# Reading an antibody interface on a cupin protein

The target is a cupin type-2 domain-containing protein from a Rhodospirillaceae bacterium; the sequence below may be one domain of it. Cupins are known for their compact β-barrel fold.

Target sequence: MTHALAHTYDVSEREMIVETRDVRVHTLLLTAGQTIPWHKHSNVDDTFLCMTGKMTIRTDSEDAEISLKPGERYTAPAGVGHFVEPATDEGTKFLLIQAVGQHDYIPLDDPA

The binder is an antibody Fv, a heavy variable domain (VH) paired with a light one (VL). Residues are numbered sequentially along each chain.

Starting VH and VL: VH: QVQLVQSGAEVKKPGSSVKVSCKASGYNFTRHRIHWVRQAPGQGLEWMGWIYPSSGTTQYNEKFKGRVTITADKSTSTAYMELSSLRSEDTAVYYCARGYNSLRYWGQGTTVTVSS VL: DIQMTQSPSSLSASVGDRVTITCKASQNIYLFFAWYQQKPGKAPKSLISSATSLQSGVPSRFSGSGSGTDFTLTISSLQPEDFATYFCQQFFGRIFTFGQGTKVEIK

The two are predicted to dock like this:
């Protein structure tokens, strides 16, 4: 599943730290113009911890748009559509925790 | 409501260029990709590329790379597709569409006829 | 490029018939798949996204199934307004591709 995401969008760096049947922990670097497209997961939450730069997370829930500076985190719950991009041209590096449950990837349309 | 309104029909000679516009309204133009899709008479749909106006990032169909340029003007909420070195087989209806994954919102289409 | 092979190219059916259209991808595209309807002289209309998710305003007689390489659009009871051409589309690759289309005609 993580392999499938690799060519639906570009990331500048990806490091898998932990991968089990029901937990994935990895870091990603997005530079200017790189995004994680709209998607959701059936069973896992996506927790984002900003490490460098500043990141924007948009959701299809009432949270709408979240900005994270280094050290800040946000959890997109299972079933909630989300989209991720750098907030500035400097890009962002973040930790992504996908847990606990069987991972899937459901691509979504843009919100209206 | 989301609306995409395209420029009018064009008749062009082989070897020339055409630039089609797509004016968006009813949403935040910079937050959504605009795709270009064409359809030759009696034929299927052919994806040409997209632009993400926020960053100006593009992706092109390799078939058209070198001849197609997709741009966006954030100040007017307008996307453009320019196709150069036109051939008779470029005769088609050209659509713009908004979507990230599937293409939910479509312009009305612009007919481009290439004839000598 | 990821090729999408649609079948049949055309079919004739009567109002009330169950209609099935298939689309096969040249590689695993997971759920990165959509169905469109197009009537003459009009832009395509999105019917189904992510292989199975019905778009808002689309009648419940339309359904999509499949994942991976094999996808199916079903119209459970064909209505007069359903006579149109149907296209499948993948958005897994960097280059998006459509099937060649299936024309559904009145018998």

The structures and the changes in binding described here are both computed; none of them was measured.

The starting design sat mostly on target loops: H7 to D10, T35 to W38, and the stretch from Y105 to P111. Strand residues R58, E65, F83 and E85 completed the site. VH covered the strands and much of the last loop, while VL gripped P107 and its neighbors. Each step below was compared with the current lead, the best design up to that point.

## Step 1: VH G99→D / VL F32→Y / VL S50→I

So, the G99→D / F32→Y / S50→I variant versus the current lead: it was predicted to bind far weaker, and the lead stayed. In the lead, VH G99 (CDR-H3) sat near target D110, VL F32 (CDR-L1) packed against T8, Y105 and P107, and the side chain of VL S50 (CDR-L2) hydrogen-bonded to the backbone of P107. The variant's own placement was unreliable. One likely cost is at VL 50, where isoleucine cannot make serine's hydrogen bond.

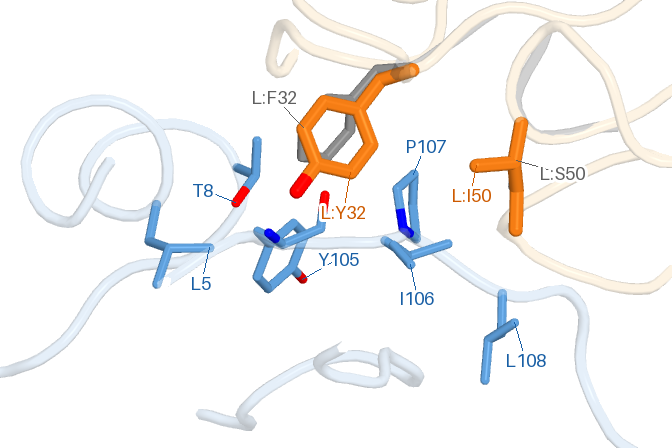
VL F32→Y and S50→I laid onto the earlier pose, near target T8, Y105 and P107, with the old side chains gray, the new ones orange and the target's residues blue. Dashes in these pictures mark polar contacts in a single prediction; some don't hold up in repeat predictions, and the text doesn't count them.

## Step 2: VH Y105→W / VL Y30→L

With Y105→W / Y30→L, binding to the target held about steady, per the model, so the lead was kept. VH Y105 (CDR-H3) had only grazed target A112; tryptophan packed against it. VL Y30 (CDR-L1) had packed on M1, whereas leucine sat loosely near A4 and L5. VH Y100 also lost its packing on W38. Perhaps the small gains and losses canceled out.

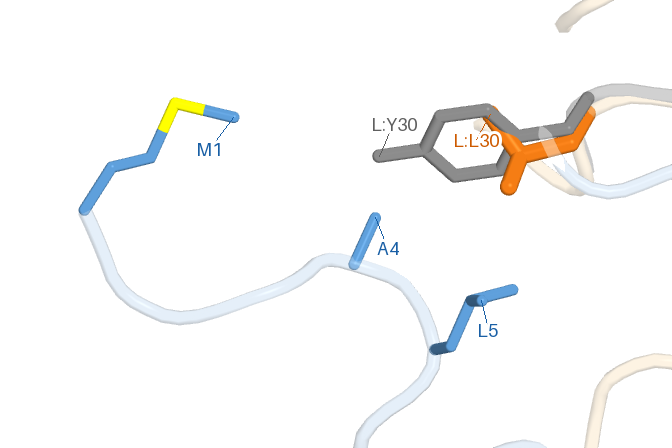
VL Y30→L beside target M1, A4 and L5.

## Step 3: VH Y100→V / VL S50→L / VL F92→N

The Y100→V / S50→L / F92→N variant came out as a weaker binder by prediction and was not carried forward. VH Y100 (CDR-H3) had hydrogen-bonded to target T35, packed on P37, W38 and F83, and made a backbone hydrogen bond to D110. VL S50 held the backbone of P107, and VL F92 (CDR-L3) packed on H7 and T8. No dependable pose showed what replaced these contacts. All three swaps gave up polar or aromatic groups already in use, which may explain the drop, though their shares cannot be separated.

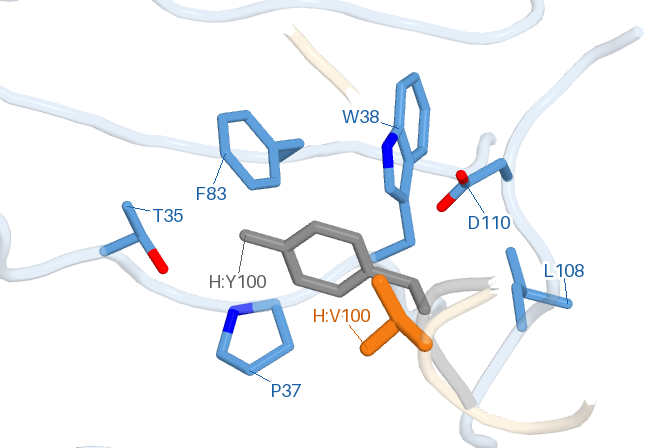
VH Y100→V laid onto the earlier pose, near target T35, P37, W38, F83 and D110.

## Step 4: VL Y30→E / VL F32→H

What Y30→E / F32→H did to binding, in the model, was strengthen it, and this variant became the current lead. Glutamate at VL 30 gave up the packing on target M1 and lay near H7. Histidine at VL 32 kept the packing on T8, Y105 and P107. An acidic group may suit the neighborhood of H7, but the swaps came together, so neither earns the credit alone.

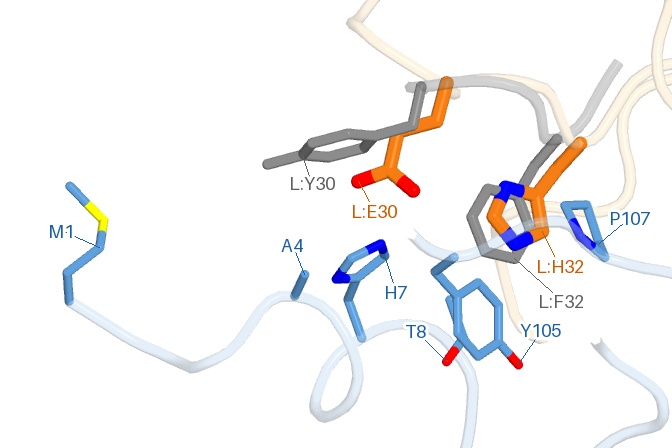
VL Y30→E and F32→H near target M1, H7, T8, Y105 and P107.

## Step 5: VH S102→D / VL F92→S

On this prediction, S102→D / F92→S would make binding far weaker, so the lead was unchanged. VH S102 (CDR-H3) had hydrogen-bonded to target D109 through both its backbone and its side chain, while VL F92 packed on H7. The variant's contacts could not be read with confidence. Aspartate facing D109 would bring two negative charges together, a probable source of trouble.

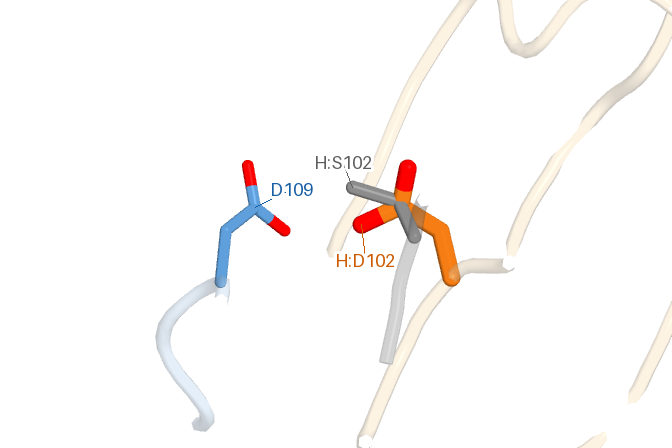
VH S102→D facing target D109.

## Step 6: VH Y100→F / VL L31→K

The Y100→F / L31→K variant was predicted to bind far weaker than the current lead, which stayed in place. VH Y100 still hydrogen-bonded to target T35 and packed on P37, W38, F83, D109 and D110; VL L31 (CDR-L1) packed on P107. The new arrangement was uncertain. Lysine is a poor stand-in for leucine's greasy contact with proline, so L31→K may have carried much of the cost, but this pair alone cannot prove it.

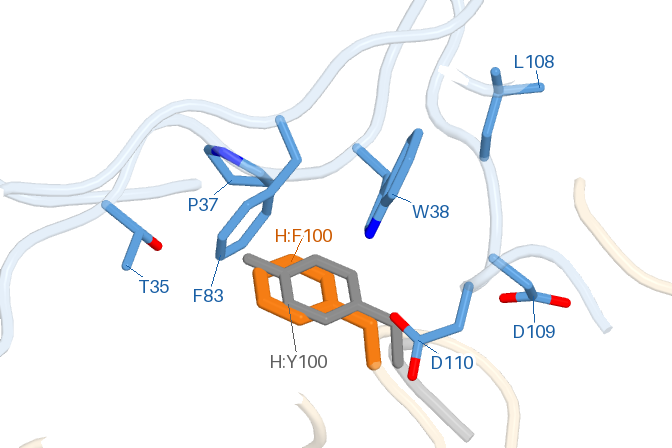
VH Y100→F among target T35, P37, W38, F83 and D110.

## Step 7: VL E30→Q / VL F91→V

With E30→Q / F91→V, binding dropped sharply, per the model, and the lead was retained. VL E30 had sat near target H7, and VL F91 (CDR-L3) had packed on P107. The model settled on no clear placement for the replacements. Valine is smaller than phenylalanine and not aromatic, so it probably covered P107 less well.

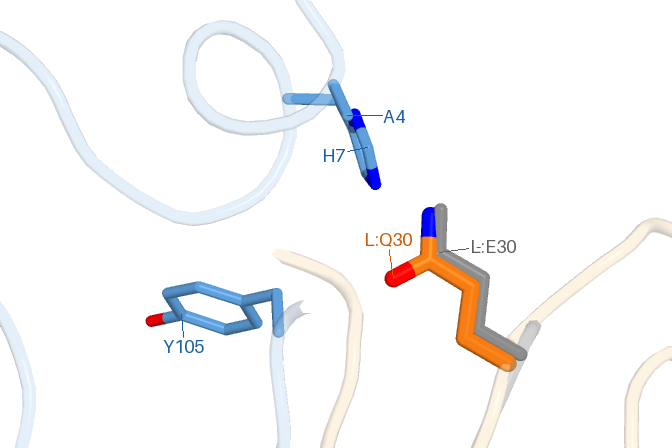
VL E30→Q laid onto the earlier pose, near target A4, H7 and Y105.

## Step 8: VH Y52→G / VH Y105→L

The Y52→G / Y105→L variant was, by prediction, a badly impaired binder, and the lead remained. VH Y52 (CDR-H2) had hydrogen-bonded to target E85 and packed on it; VH Y105 only brushed A112. The resulting pose was not reliable. Glycine has no side chain to reach E85, which plausibly accounts for some of the loss.

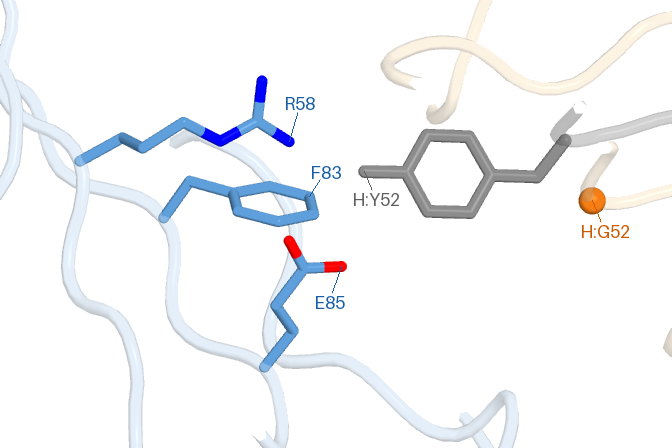
VH Y52→G near target R58, F83 and E85.

## Step 9: VH Y100→N / VH N101→F

What Y100→N / N101→F did to binding, in the model, was weaken it greatly, so it was set aside. VH Y100 had its hydrogen bonds and broad packing around target T35, F83 and D110, and the neighboring N101 hydrogen-bonded to the backbone of L108 through its side chain. The replacement contacts were unclear. The pair put a polar group where an aromatic had packed, and an aromatic where a polar group had bonded, a likely mismatch at both places.

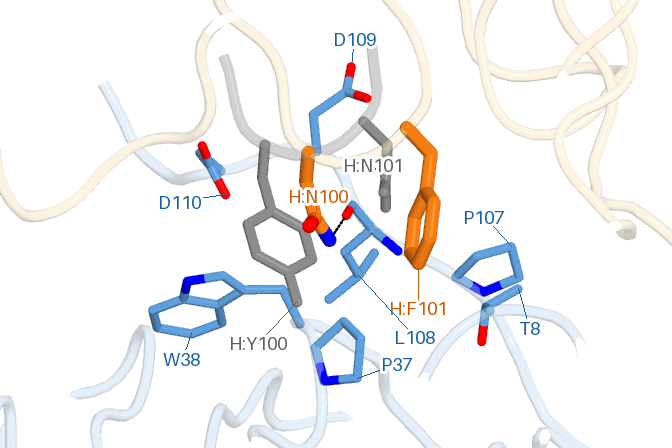
VH Y100→N and N101→F near target P37, W38, L108 and D110.

## Step 10: VH G99→K / VL S49→T

On this prediction, G99→K / S49→T would make binding far weaker, and the lead was kept. VH G99 lay near target D110, and VL S49, a framework residue, lay near D109. Neither made more than a marginal contact, and the new pose was doubtful. Charge offers no explanation, since lysine should attract aspartate; the bulk of a side chain where glycine had none may matter more.

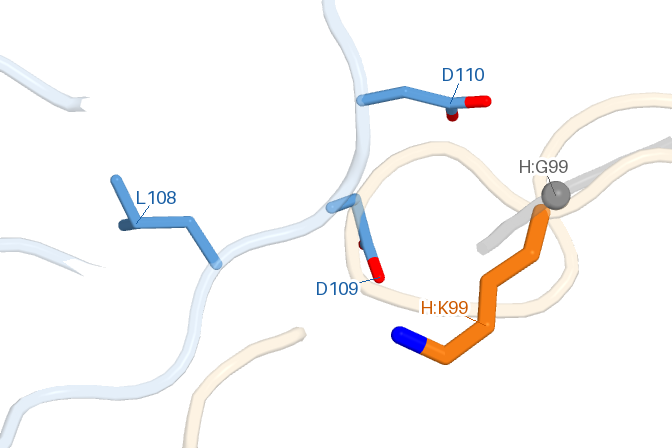
VH G99→K laid onto the earlier pose, near target L108, D109 and D110.

## Step 11: VH Y52→R / VL F91→D

The Y52→R / F91→D variant was predicted to bind far weaker than the current lead, so nothing was carried forward. VH Y52 had bonded to and packed on target E85, and VL F91 had packed on P107. No trustworthy pose emerged. Aspartate is small and charged, and probably a poor replacement for an aromatic ring against proline.

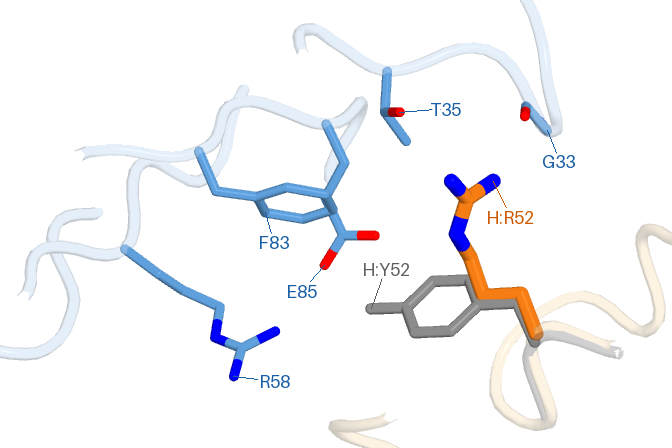
VH Y52→R laid onto the earlier pose, near target G33, T35, R58 and E85.

## Step 12: VH S102→F / VL E30→S

With S102→F / E30→S, binding fell steeply, per the model, leaving the lead as it was. VH S102 had made its backbone and side-chain hydrogen bonds to target D109, while VL E30 sat near H7. The variant's contacts stayed unresolved. Phenylalanine's side chain cannot hydrogen-bond to D109, a plausible part of the loss.

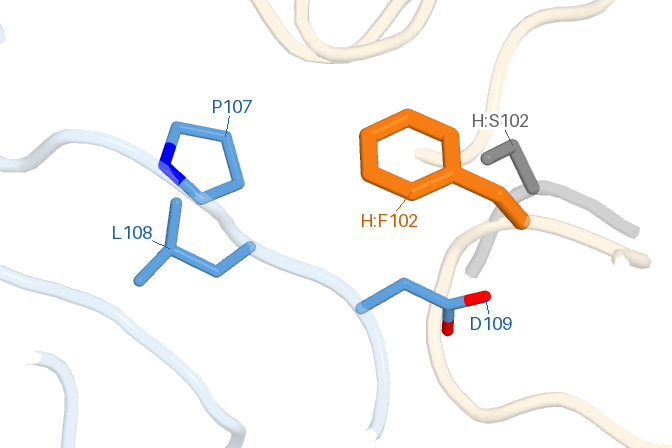
VH S102→F near target P107, L108 and D109.

## Step 13: VH S55→A / VH Y100→F

The S55→A / Y100→F variant was, by prediction, a greatly improved binder, and it became the current lead. VH A55 (CDR-H2) stayed at the edge of target A32 and G33. VH F100 gave up tyrosine's hydrogen bond to T35 and the packing on P37 and W38, but kept its packing on T35, F83 and D110 and its backbone hydrogen bond to D110. Elsewhere, VH V2 packed on A112 and VH Y52 on G33 and T35, while the VH S102 backbone bond to D109 and VL L31's packing on P107 were lost. A purely greasy ring may suit this pocket, but S55→A came with it, so the gain belongs to the pair.

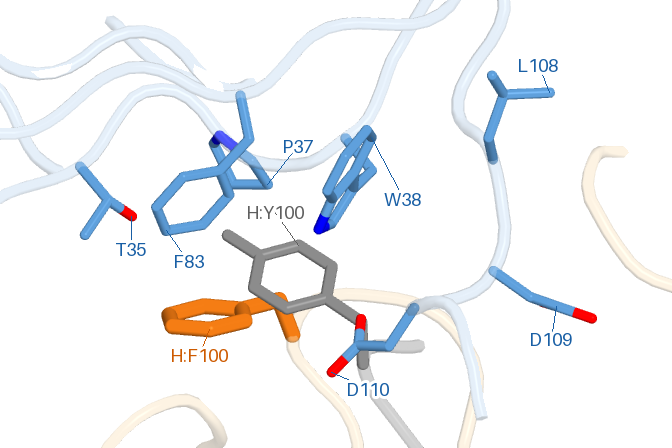
VH Y100→F near target T35, P37, W38, F83 and D110.

## Step 14: VH S54→K / VL Q55→K / VL R94→S

What S54→K / Q55→K / R94→S did to binding, in the model, was strengthen it, and the variant became the current lead. VH S54 (CDR-H2) had no steady target contact; lysine formed a salt bridge with target E85 and hydrogen-bonded to the backbone of P86, despite lying close to the like-charged R58. VL K55 (CDR-L2) replaced a hydrogen bond to D109 with a salt bridge, and VL S94 (CDR-L3) hydrogen-bonded to D10. Opposite charges probably helped, though no single swap was isolated.

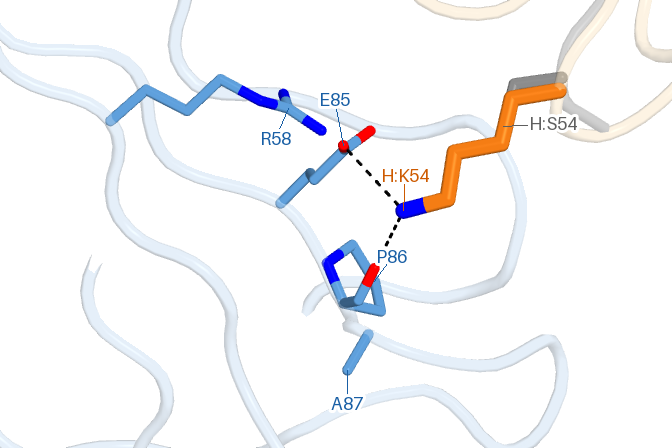
VH S54→K near target R58, E85 and P86.

## Step 15: VH F100→Y / VL H32→F

On this prediction, F100→Y / H32→F would make binding far weaker, so the lead kept F100 and H32. VH Y100 regained the hydrogen bond to target T35 and packed on P37, but lost the packing on F83 and D110 and the backbone bond to D110. VL F32 packed on the same T8, Y105 and P107 as histidine had. VL E30 and S49 gained hydrogen bonds to H7 and D109, while VH V2 lost its packing on A112 and VL F92 its packing on T8. The lost packing and backbone bond may have outweighed the new polar contacts.

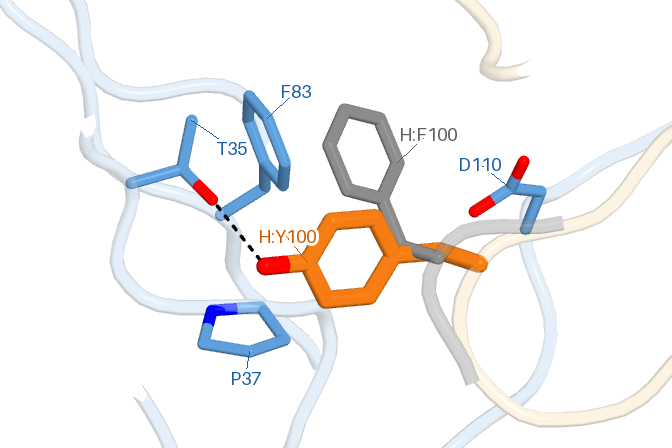
VH F100→Y near target T35, P37, F83 and D110.

## The best design

The best design overall was the lead from Step 14, predicted to bind far more strongly than the start. It combined VH S54→K / S55→A / Y100→F with VL Y30→E / F32→H / Q55→K / R94→S.

Final VH and VL: VH: QVQLVQSGAEVKKPGSSVKVSCKASGYNFTRHRIHWVRQAPGQGLEWMGWIYPKAGTTQYNEKFKGRVTITADKSTSTAYMELSSLRSEDTAVYYCARGFNSLRYWGQGTTVTVSS VL: DIQMTQSPSSLSASVGDRVTITCKASQNIELHFAWYQQKPGKAPKSLISSATSLKSGVPSRFSGSGSGTDFTLTISSLQPEDFATYFCQQFFGSIFTFGQGTKVEIK

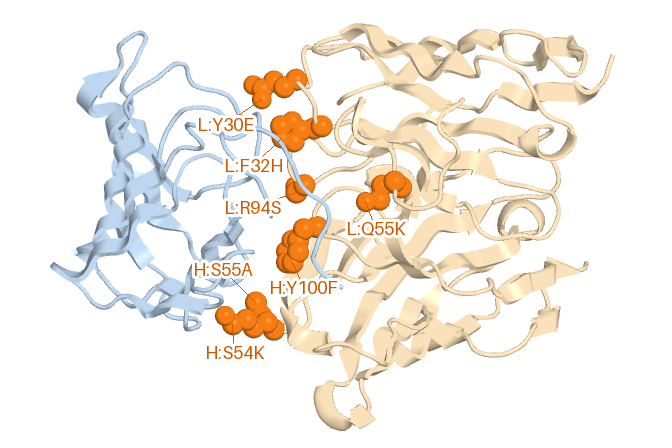
The whole final complex, with the target pale blue, the binder pale orange and the side chains that differ from the start as orange spheres.

## What this target wants from a binder

The predictions favor an aromatic at VH 100, against target T35, F83 and D110. Phenylalanine served best there, though it succeeded beside S55→A and failed beside L31→K. Valine and asparagine appeared only in weaker variants.

They also favor positive charge facing the target's acids: lysine at VH 54 for E85 and at VL 55 for D109. Those two arrived together, so their shares are unknown. VH R31, never varied, paired with E65 in the same way.

On VL, glutamate at 30 and histidine at 32 did well as a pair. Keeping serine at VL 50 and aromatics at VL 91 and 92 looks prudent, as does keeping VH Y52, N101 and S102. Every replacement tried at these positions sat in a weaker variant, always with other swaps.

Avoid, on the same cautious footing, a negative charge facing D109, a charged side chain against P107, and any side chain at VH 99, where both aspartate and lysine coincided with large predicted losses.